The binder covered a largely hydrophobic surface of helices and loops, rich in methionine, on a DUF1858 domain-containing protein from Chloroflexota. It was a nanobody (VHH), and it initially met this surface mostly through CDR3, with support from CDR1, CDR2 and the framework.

Target sequence: MAFSINSKLGDLIANEQAKAVLEKHLPGMSTHPQLAMAKGMTLKMIAAFPQAGLSPDKLKAIDEDLQKIA

Starting nanobody: QVQLVESGGGLVQAGGSLTLSCVASGRISSSYMMGWFRQAPGKEREFVAAIAISSSETNYADSVKGRFTISRDDAKNTVYLQMNSLKPEETAVYYCAAIAPSTYDELFFFEFYWGQGTQVTVSS

Folding the sequences together gives this model.
Amino acid sequence: MAFSINSKLGDLIANEQAKAVLEKHLPGMSTHPQLAMAKGMTLKMIAAFPQAGLSPDKLKAIDEDLQKIA
Amino acid sequence: QVQLVESGGGLVQAGGSLTLSCVASGRISSSYMMGWFRQAPGKEREFVAAIAISSSETNYADSVKGRFTISRDDAKNTVYLQMNSLKPEETAVYYCAAIAPSTYDELFFFEFYWGQGTQVTVSS
């Protein structure tokens, strides 16, 4: 139903609008060859990798963008 | 190269508890996460819980929040999954995973290293 940073990556990619939000902030993630194994992870989990560059401000922006899709 | 060995699986009655252990050998960077996934027969492997090595931040699948606890012993290179109030639908092979930051096509991504799995059977 509603999407958030706690949604599974698999659910985000299955919806075209949520997928666009994901790609805006994590370019290439929706087409990564190992995505099948990552589908159960969330954006909040991904943010725990410093290399992802998902600061608290970015996470908030992503969450706001996802909530608009309802 | 990372190698992971799970233990602690078994048969348990619904409402019961089990503790799974995962011993890692080889290089585990502070930039890794470690976690648990599970796969029931005929279903896709699904996320259960993870812990970030550097921050000790934990994350859980909604279905297990409040019942499962992931923890880590840095000195032993071991990650634990305490599973309480187990339900029959949680019968699955539980896999330990190390999740490493990586790149694909010069963009951020991650790679998975898997153990062989340990069977958990919850009988009603």
């Amino acid at each position: 139903m509603a999407f958030s940073i706690n949604s599974k990556l698999g659910d985000l990619i299955a919806n075209e609008q949520a997928k666009a939000v994901l790609e805006k902030h994590l370019p290439g993630m929706s087409t990564h060859p190992q995505l099948a194994m990552a589908k159960g992870m969330t954006l909040k989990m991904i943010a725990a990798f410093p290399q992802a560059g998902l600061s608290p401000d970015k996470l908030k922006a992503i969450d706001e963008d996802l909530q608009k899709i309802a | 190269q990372v190698q992971l060995v799970e233990s602690g699986g078994g048969l348990v009655q619904a409402g019961g508890s089990l503790t799974l252990s995962c011993v890692a050998s080889g290089r585990i960077s502070s930039s890794y996460m470690m976690g648990w996934f599970r796969q029931a027969p005929g279903k896709e492997r699904e996320f259960v819980a993870a812990i970030a090595i550097s921050s000790s931040e934990t994350n859980y699948a909604d279905s297990v929040k409040g019942r499962f606890t992931i923890s880590r012993d840095d000195a032993k290179n071991t990650v634990y999954l305490q599973m309480n109030s187990l339900k029959p639908e949680e019968t699955a092979v539980y896999y330990c995973a190390a999740i490493a930051p990586s790149t694909y096509d010069e963009l951020f991504f991650f790679e998975f290293y898997w153990g062989q799995g340990t069977q958990v059977t919850v009988s009603s």

All complexes were modelled, and the binding outcomes drawn from them were predictions rather than measurements. Numbering runs sequentially along each chain and follows no antibody scheme. Every mutation was made in the binder, and each design was built on and compared with the best so far, called the incumbent.

## Design 1

With valine in place of Glu57, leucine in place of Pro101 and tyrosine in place of Phe108, the predicted interface became stronger. In CDR3, Leu101 kept the contact with target Phe49 and exchanged Gln51 for Ala52. Tyr108 shifted toward target Leu26 and Pro27, forming a backbone hydrogen bond with Pro27 and a hydrogen bond to the backbone of Ala52. Position 57 in CDR2 stayed peripheral. All three mutations were carried forward, although none could be credited alone.

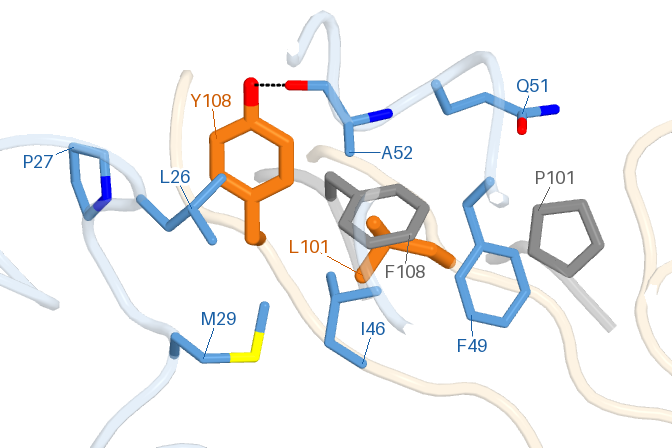
Tyrosine in place of Phe108 and leucine in place of Pro101 near target Pro27, Phe49 and Ala52, with old side chains gray, new ones orange and target residues blue. Only one of the repeated predictions is pictured each time, with dashes for its possible hydrogen bonds; some don't hold up in repeat predictions, and the text doesn't count them.

## Design 2

The variant with phenylalanine in place of Met33 and isoleucine in place of Leu101 was predicted to bind far less strongly than the incumbent. Met33 in CDR1 had rested against target Met45, Ala48 and Phe49. A rigid ring may have fitted poorly there, but the variant could not be placed reliably enough to tell.

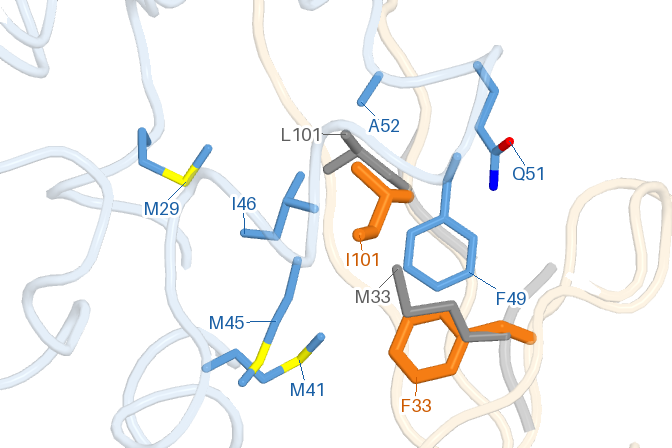
Phenylalanine in place of Met33 and isoleucine in place of Leu101, with target Met45 and Phe49.

## Design 3

Relative to the incumbent, a design with glycine in place of Leu101 and leucine in place of Phe112 was expected to bind much worse. Leu101 had covered target Phe49 and Ala52, while Phe112 had covered target Gln34, Met37 and Ala38. Shrinking both plausibly removed too much hydrophobic surface, though the new pose was uncertain.

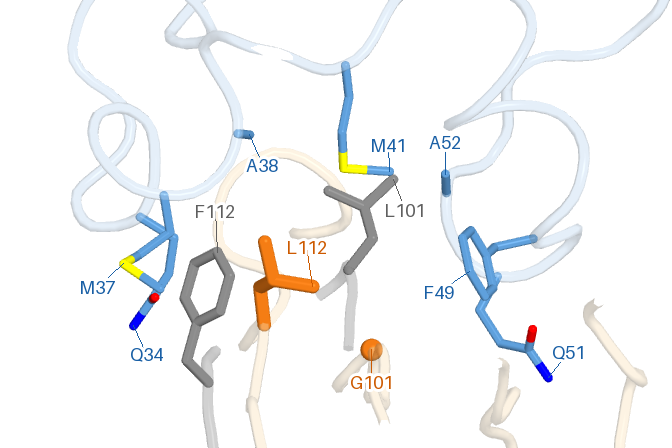
Leucine in place of Phe112 and glycine in place of Leu101, with target Met37 and Phe49.

## Design 4

The computed effect of arginine in place of both Asn59 and Leu107 was detrimental. Arg59 in CDR2 only grazed target Met45, against which asparagine had packed. Arg107 in CDR3 gave up target Pro27 and hydrogen-bonded to Thr31. The salt bridge from binder Asp62 to target Lys8 also disappeared, so the new bond may not have repaid the losses.

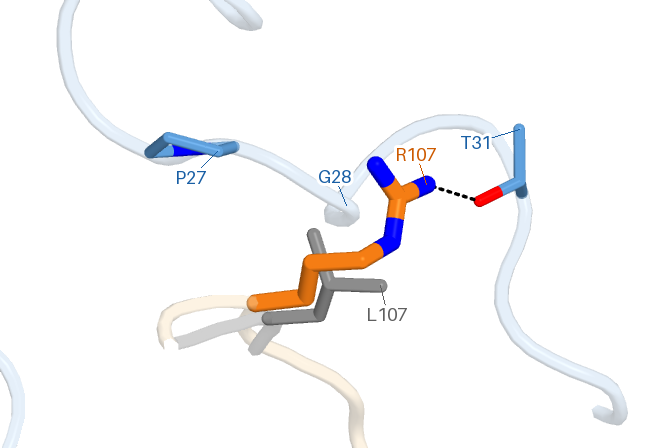
Arginine in place of Leu107, with target Pro27, Gly28 and Thr31.

## Design 5

Benchmarked against the incumbent, the variant with isoleucine in place of Leu101 and leucine in place of Phe110 ranked lower for predicted binding. Ile101 retained its target neighbours and added Gln51. The smaller Leu110 in CDR3 kept target Met29, His32 and Ile46 and gained a backbone hydrogen bond to His32, but lost Leu9, Ala38 and Phe49. Either mutation could have been responsible.

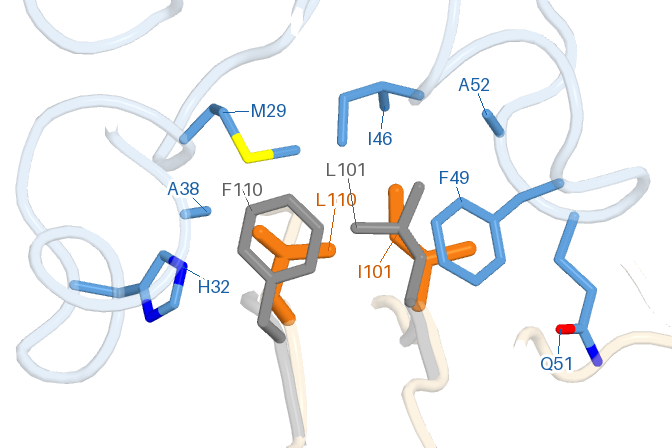
Leucine in place of Phe110 and isoleucine in place of Leu101, with target Met29, Ile46 and Phe49.

## Design 6

With tryptophan in place of Tyr32 and leucine in place of Phe110, the modelled interface became stronger. Leu110 now reached target Phe49 as well as Met29, His32 and Ile46, while binder position 32 in CDR1 only brushed Phe49 before and after. These contacts did not explain the gain, but the result suggested that leucine at 110 was not inherently the problem in Design 5. Both mutations were kept.

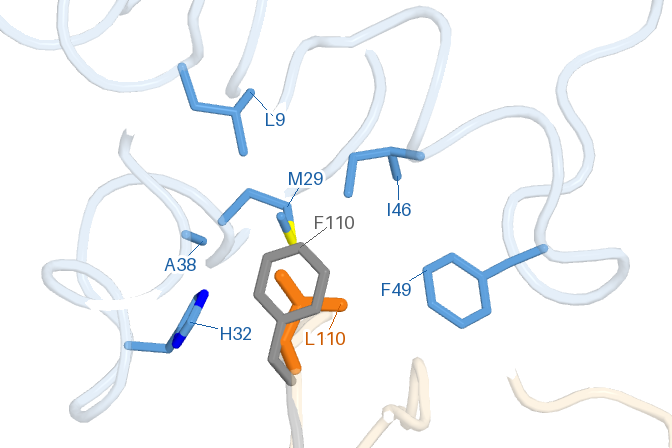
Leucine in place of Phe110, with target Met29, His32, Ile46 and Phe49.

## Design 7

The variant with alanine in place of Trp32, methionine in place of Ala100 and phenylalanine in place of Leu101 was predicted to bind far more weakly than the incumbent. Binder positions 32 and 100 remained marginal, and Phe101 added target Met29 and Ile46. The contacts left the decline unexplained, although altered packing within the binder's loops was one possibility.

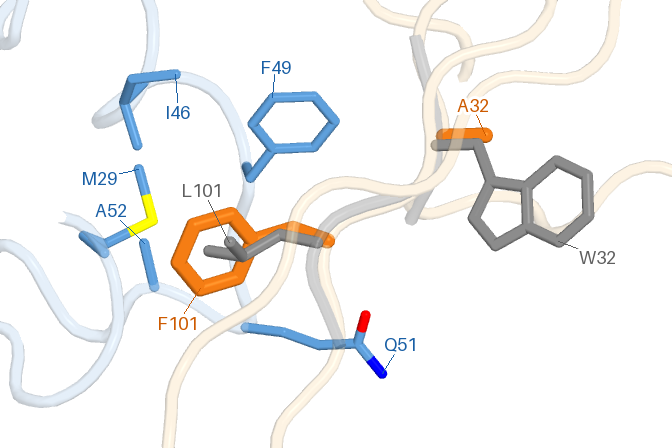
Phenylalanine in place of Leu101 and alanine in place of Trp32, with target Met29, Ile46 and Phe49.

## Design 8

Compared with the incumbent, a design with aspartate in place of Ser31, isoleucine in place of Leu101 and arginine in place of Leu110 was expected to bind far worse. No dependable pose emerged. Ser31 had touched target Pro50 and hydrogen-bonded to Gln51, and Leu110 had occupied a mostly nonpolar site where burying a charge would probably be costly.

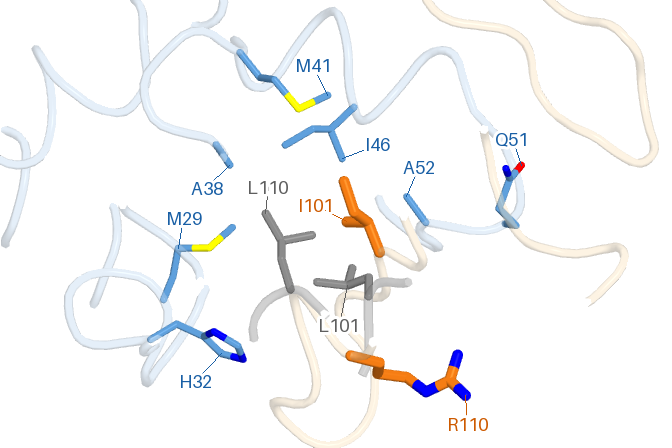
Isoleucine in place of Leu101 and arginine in place of Leu110, with target Met29, His32 and Ile46.

## Design 9

The predicted effect of threonine in place of Met33, arginine in place of Tyr108 and methionine in place of Leu110 was strongly detrimental. Thr33 lost target Ala48. Arg108 preserved the backbone bond to target Pro27 but not the ring's packing against Leu26 and Pro27. Met110 traded target Phe49 for Ala38 and Met41. Poorer nonpolar coverage from positions 33 and 108 may have contributed.

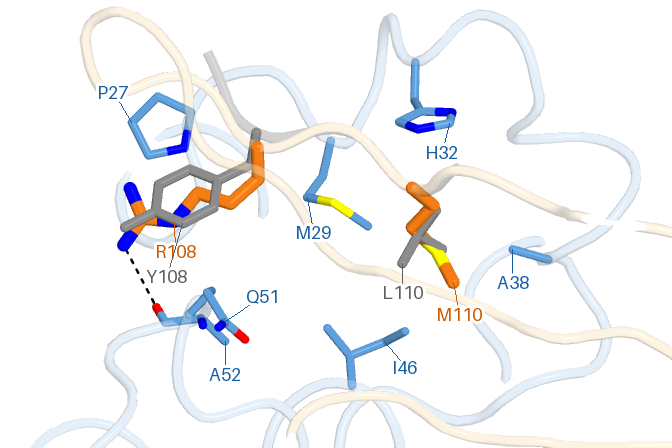
Arginine in place of Tyr108 and methionine in place of Leu110, with target Pro27, Met29 and Ala52.

## Design 10

Against the incumbent, the variant with isoleucine in place of Leu107, tyrosine in place of Phe109 and aspartate in place of Leu110 ranked far lower for computed binding. Its placement was unreliable. Aspartate was the likeliest culprit, since a carboxylate among target Met29, Ile46 and Phe49 would shed water with little compensation.

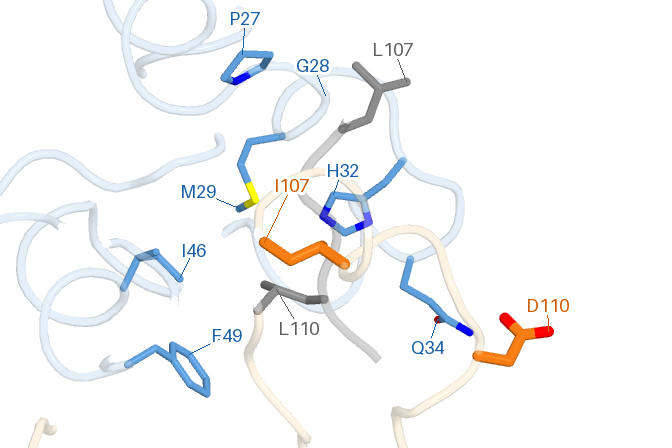
Isoleucine in place of Leu107 and aspartate in place of Leu110, overlaid on the earlier design's pose near target Pro27, Met29 and Phe49.

## Design 11

With threonine in place of Ser31 and phenylalanine in place of Leu101, the predicted interface became weaker. Thr31 stayed on target Pro50 but lost the hydrogen bond to Gln51. Phe101 again extended to target Met29 and Ile46, while binder Leu110 lost target His32, suggesting that the ring may have crowded the leucine.

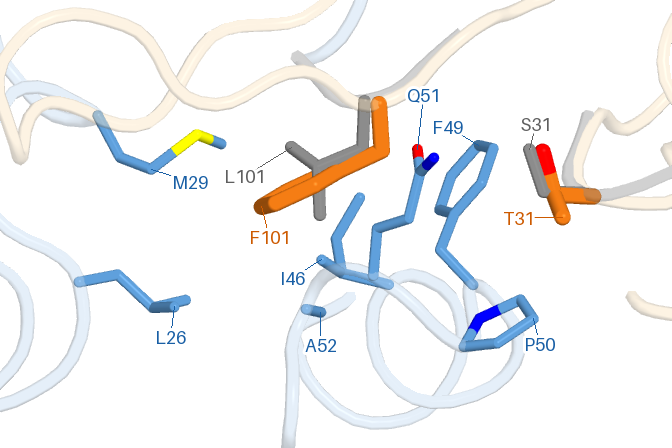
Phenylalanine in place of Leu101 and threonine in place of Ser31, with target Phe49, Pro50 and Gln51.

## Design 12

The variant with lysine in place of Met33 and tyrosine in place of the binder's Ala52 was modelled as binding much less strongly than the incumbent. Lys33 retained only target Phe49, while Tyr52 in CDR2 met target Ala48 and hydrogen-bonded to the Met45 backbone. A charge beside this hydrophobic helix, or the added bulk, may have outweighed those gains.

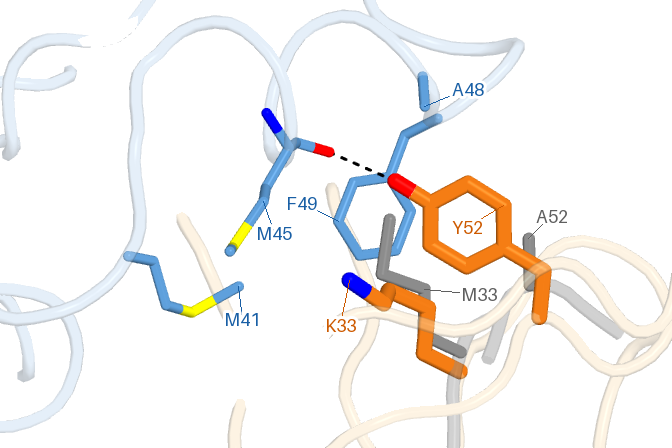
Lysine in place of Met33 and tyrosine in place of binder Ala52, with target Met45, Ala48 and Phe49.

## Design 13

Relative to the incumbent, a design with isoleucine in place of both Tyr108 and Leu110, and tryptophan in place of Phe109, was expected to bind much worse. Ile108 kept its backbone bond but lost the packing against target Leu26, Pro27 and Met29, and Ile110 lost target Phe49. New contacts, including Trp109 against target Pro33, apparently could not compensate.

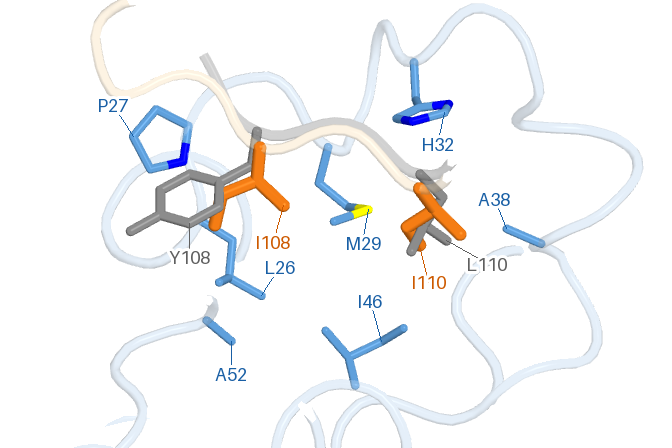
Isoleucine in place of Leu110 and Tyr108, with target Leu26, Pro27, Met29 and Ile46.

## Design 14

The computed effect of arginine in place of Thr103 and tyrosine in place of Phe109 was roughly neutral. Position 103 in CDR3 made no lasting target contact in either form, and both rings at 109 lay against target His32. Contacts elsewhere were both gained and lost, and the incumbent stood.

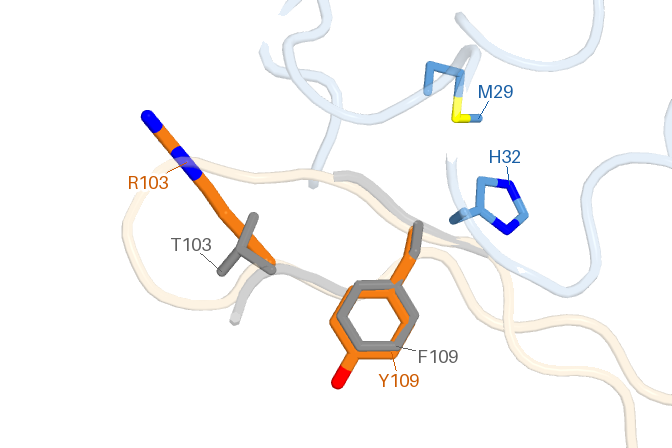
Tyrosine in place of Phe109 and arginine in place of Thr103, with target Met29 and His32.

## Design 15

Benchmarked against the incumbent, the variant with serine in place of Leu107 and glutamate in place of Tyr108 ranked far lower for predicted binding. The original pair had covered the target loop from Leu26 to Met29, whereas neither replacement held a stable contact. Small polar and acidic side chains seemed ill suited to that nonpolar stretch.

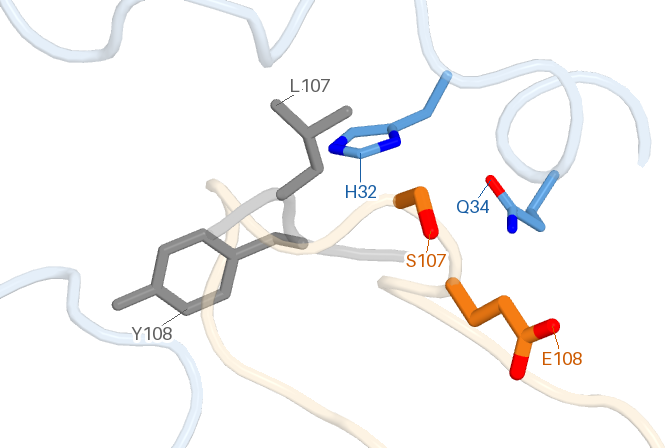
Glutamate in place of Tyr108 and serine in place of Leu107 near target His32 and Gln34, with the old binder overlaid on the new pose.

## Design 16

With tryptophan in place of Tyr108 and tyrosine in place of Phe112, the modelled interface became far weaker. Trp108 reached target Leu43, Ile46 and Leu54, but both it and binder Leu107 left target Pro27. Tyr112 hydrogen-bonded to the backbone of target Met37 while losing Gln34 and Ala38. The larger ring at 108 may have gained its contacts by displacing CDR3.

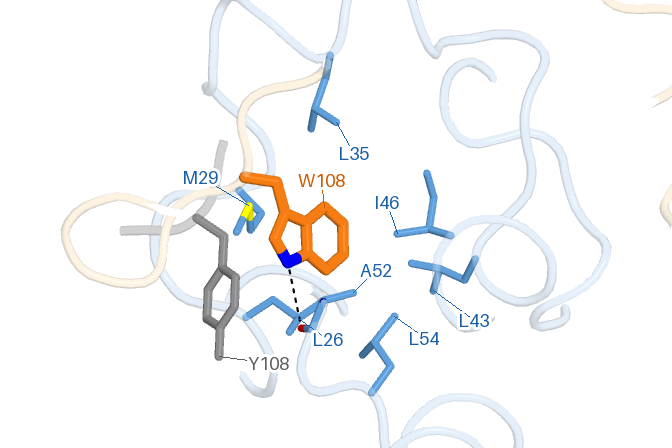
Tryptophan in place of Tyr108, with target Leu26, Leu43, Ile46 and Leu54.

## Design 17

The variant with valine in place of Met33 and tyrosine in place of Phe109 was predicted to bind more strongly than the incumbent. Val33 kept target Phe49 and exchanged Ala48 for Met45, and binder Asn59 gained a hydrogen bond to the backbone of target Thr42. Tyr109 stayed against target His32. Because that tyrosine and hydrogen bond had also appeared in the neutral Design 14, the compact, nonpolar valine seemed the likelier contributor. Both mutations were carried forward.

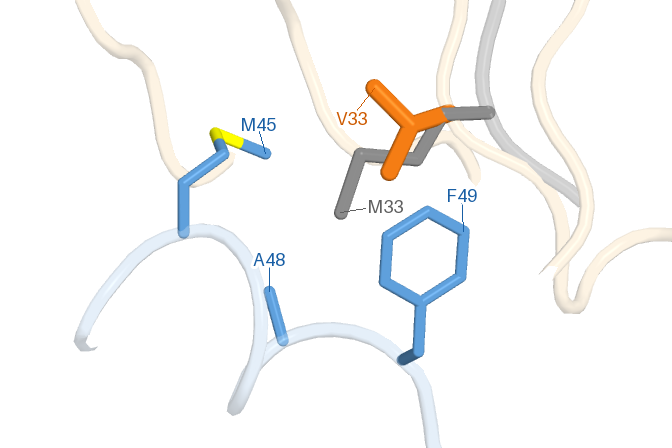
Valine in place of Met33, with target Met45, Ala48 and Phe49.

## Design 18

Relative to the incumbent, a design with serine in place of the binder's Ala52 and arginine in place of Leu107 was expected to bind about equally well. Ser52, like alanine, only skimmed target Met45 and Ala48. Arg107 again exchanged target Pro27 for a hydrogen bond to Thr31, hinting that Arg59 had been the costlier mutation in Design 4, although the backgrounds differed. Neither mutation was kept.

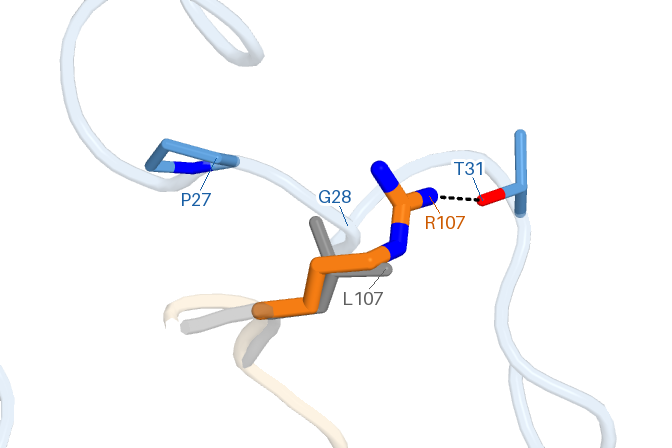
Arginine in place of Leu107, with target Pro27, Gly28 and Thr31.

## The final design

Design 17 was the best overall, with far better predicted binding than the start. It carried Trp32, Val33, Val57, Leu101, Tyr108, Tyr109 and Leu110.

Final sequence: QVQLVESGGGLVQAGGSLTLSCVASGRISSSWVMGWFRQAPGKEREFVAAIAISSSVTNYADSVKGRFTISRDDAKNTVYLQMNSLKPEETAVYYCAAIALSTYDELYYLEFYWGQGTQVTVSS

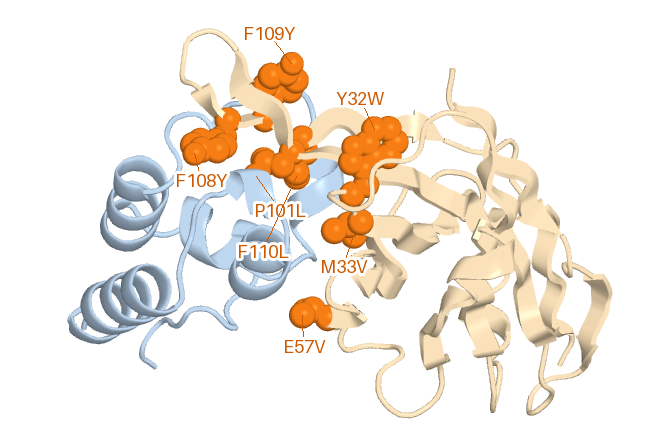
The whole final complex, with the target pale blue, the binder pale orange and side chains that differ from the start as orange spheres.

## What the predictions favored

The predictions favored moderately sized hydrophobic side chains around target Phe49, supplied by binder Val33, Ile99, Leu101 and Leu110. Tyrosine at binder position 108 suited target Leu26 and Pro27, combining ring packing with a backbone hydrogen bond, and phenylalanine or tyrosine at 109 suited target His32. Binder Phe112 and framework aromatics covered target Met37 through Met41, while binder Asn59 met target Thr42 and Met45.

Arginine appeared tolerable at binder positions 103 and 107, but every design with a charge at 33, 108 or 110 fared far worse. Although the mutations came in groups, the predictions also argued against phenylalanine at 33, glycine, isoleucine or phenylalanine at 101, tryptophan at 108, and replacing Phe112. They favored a close nonpolar fit over extra bulk, even when the bulkier side chain touched more of the target.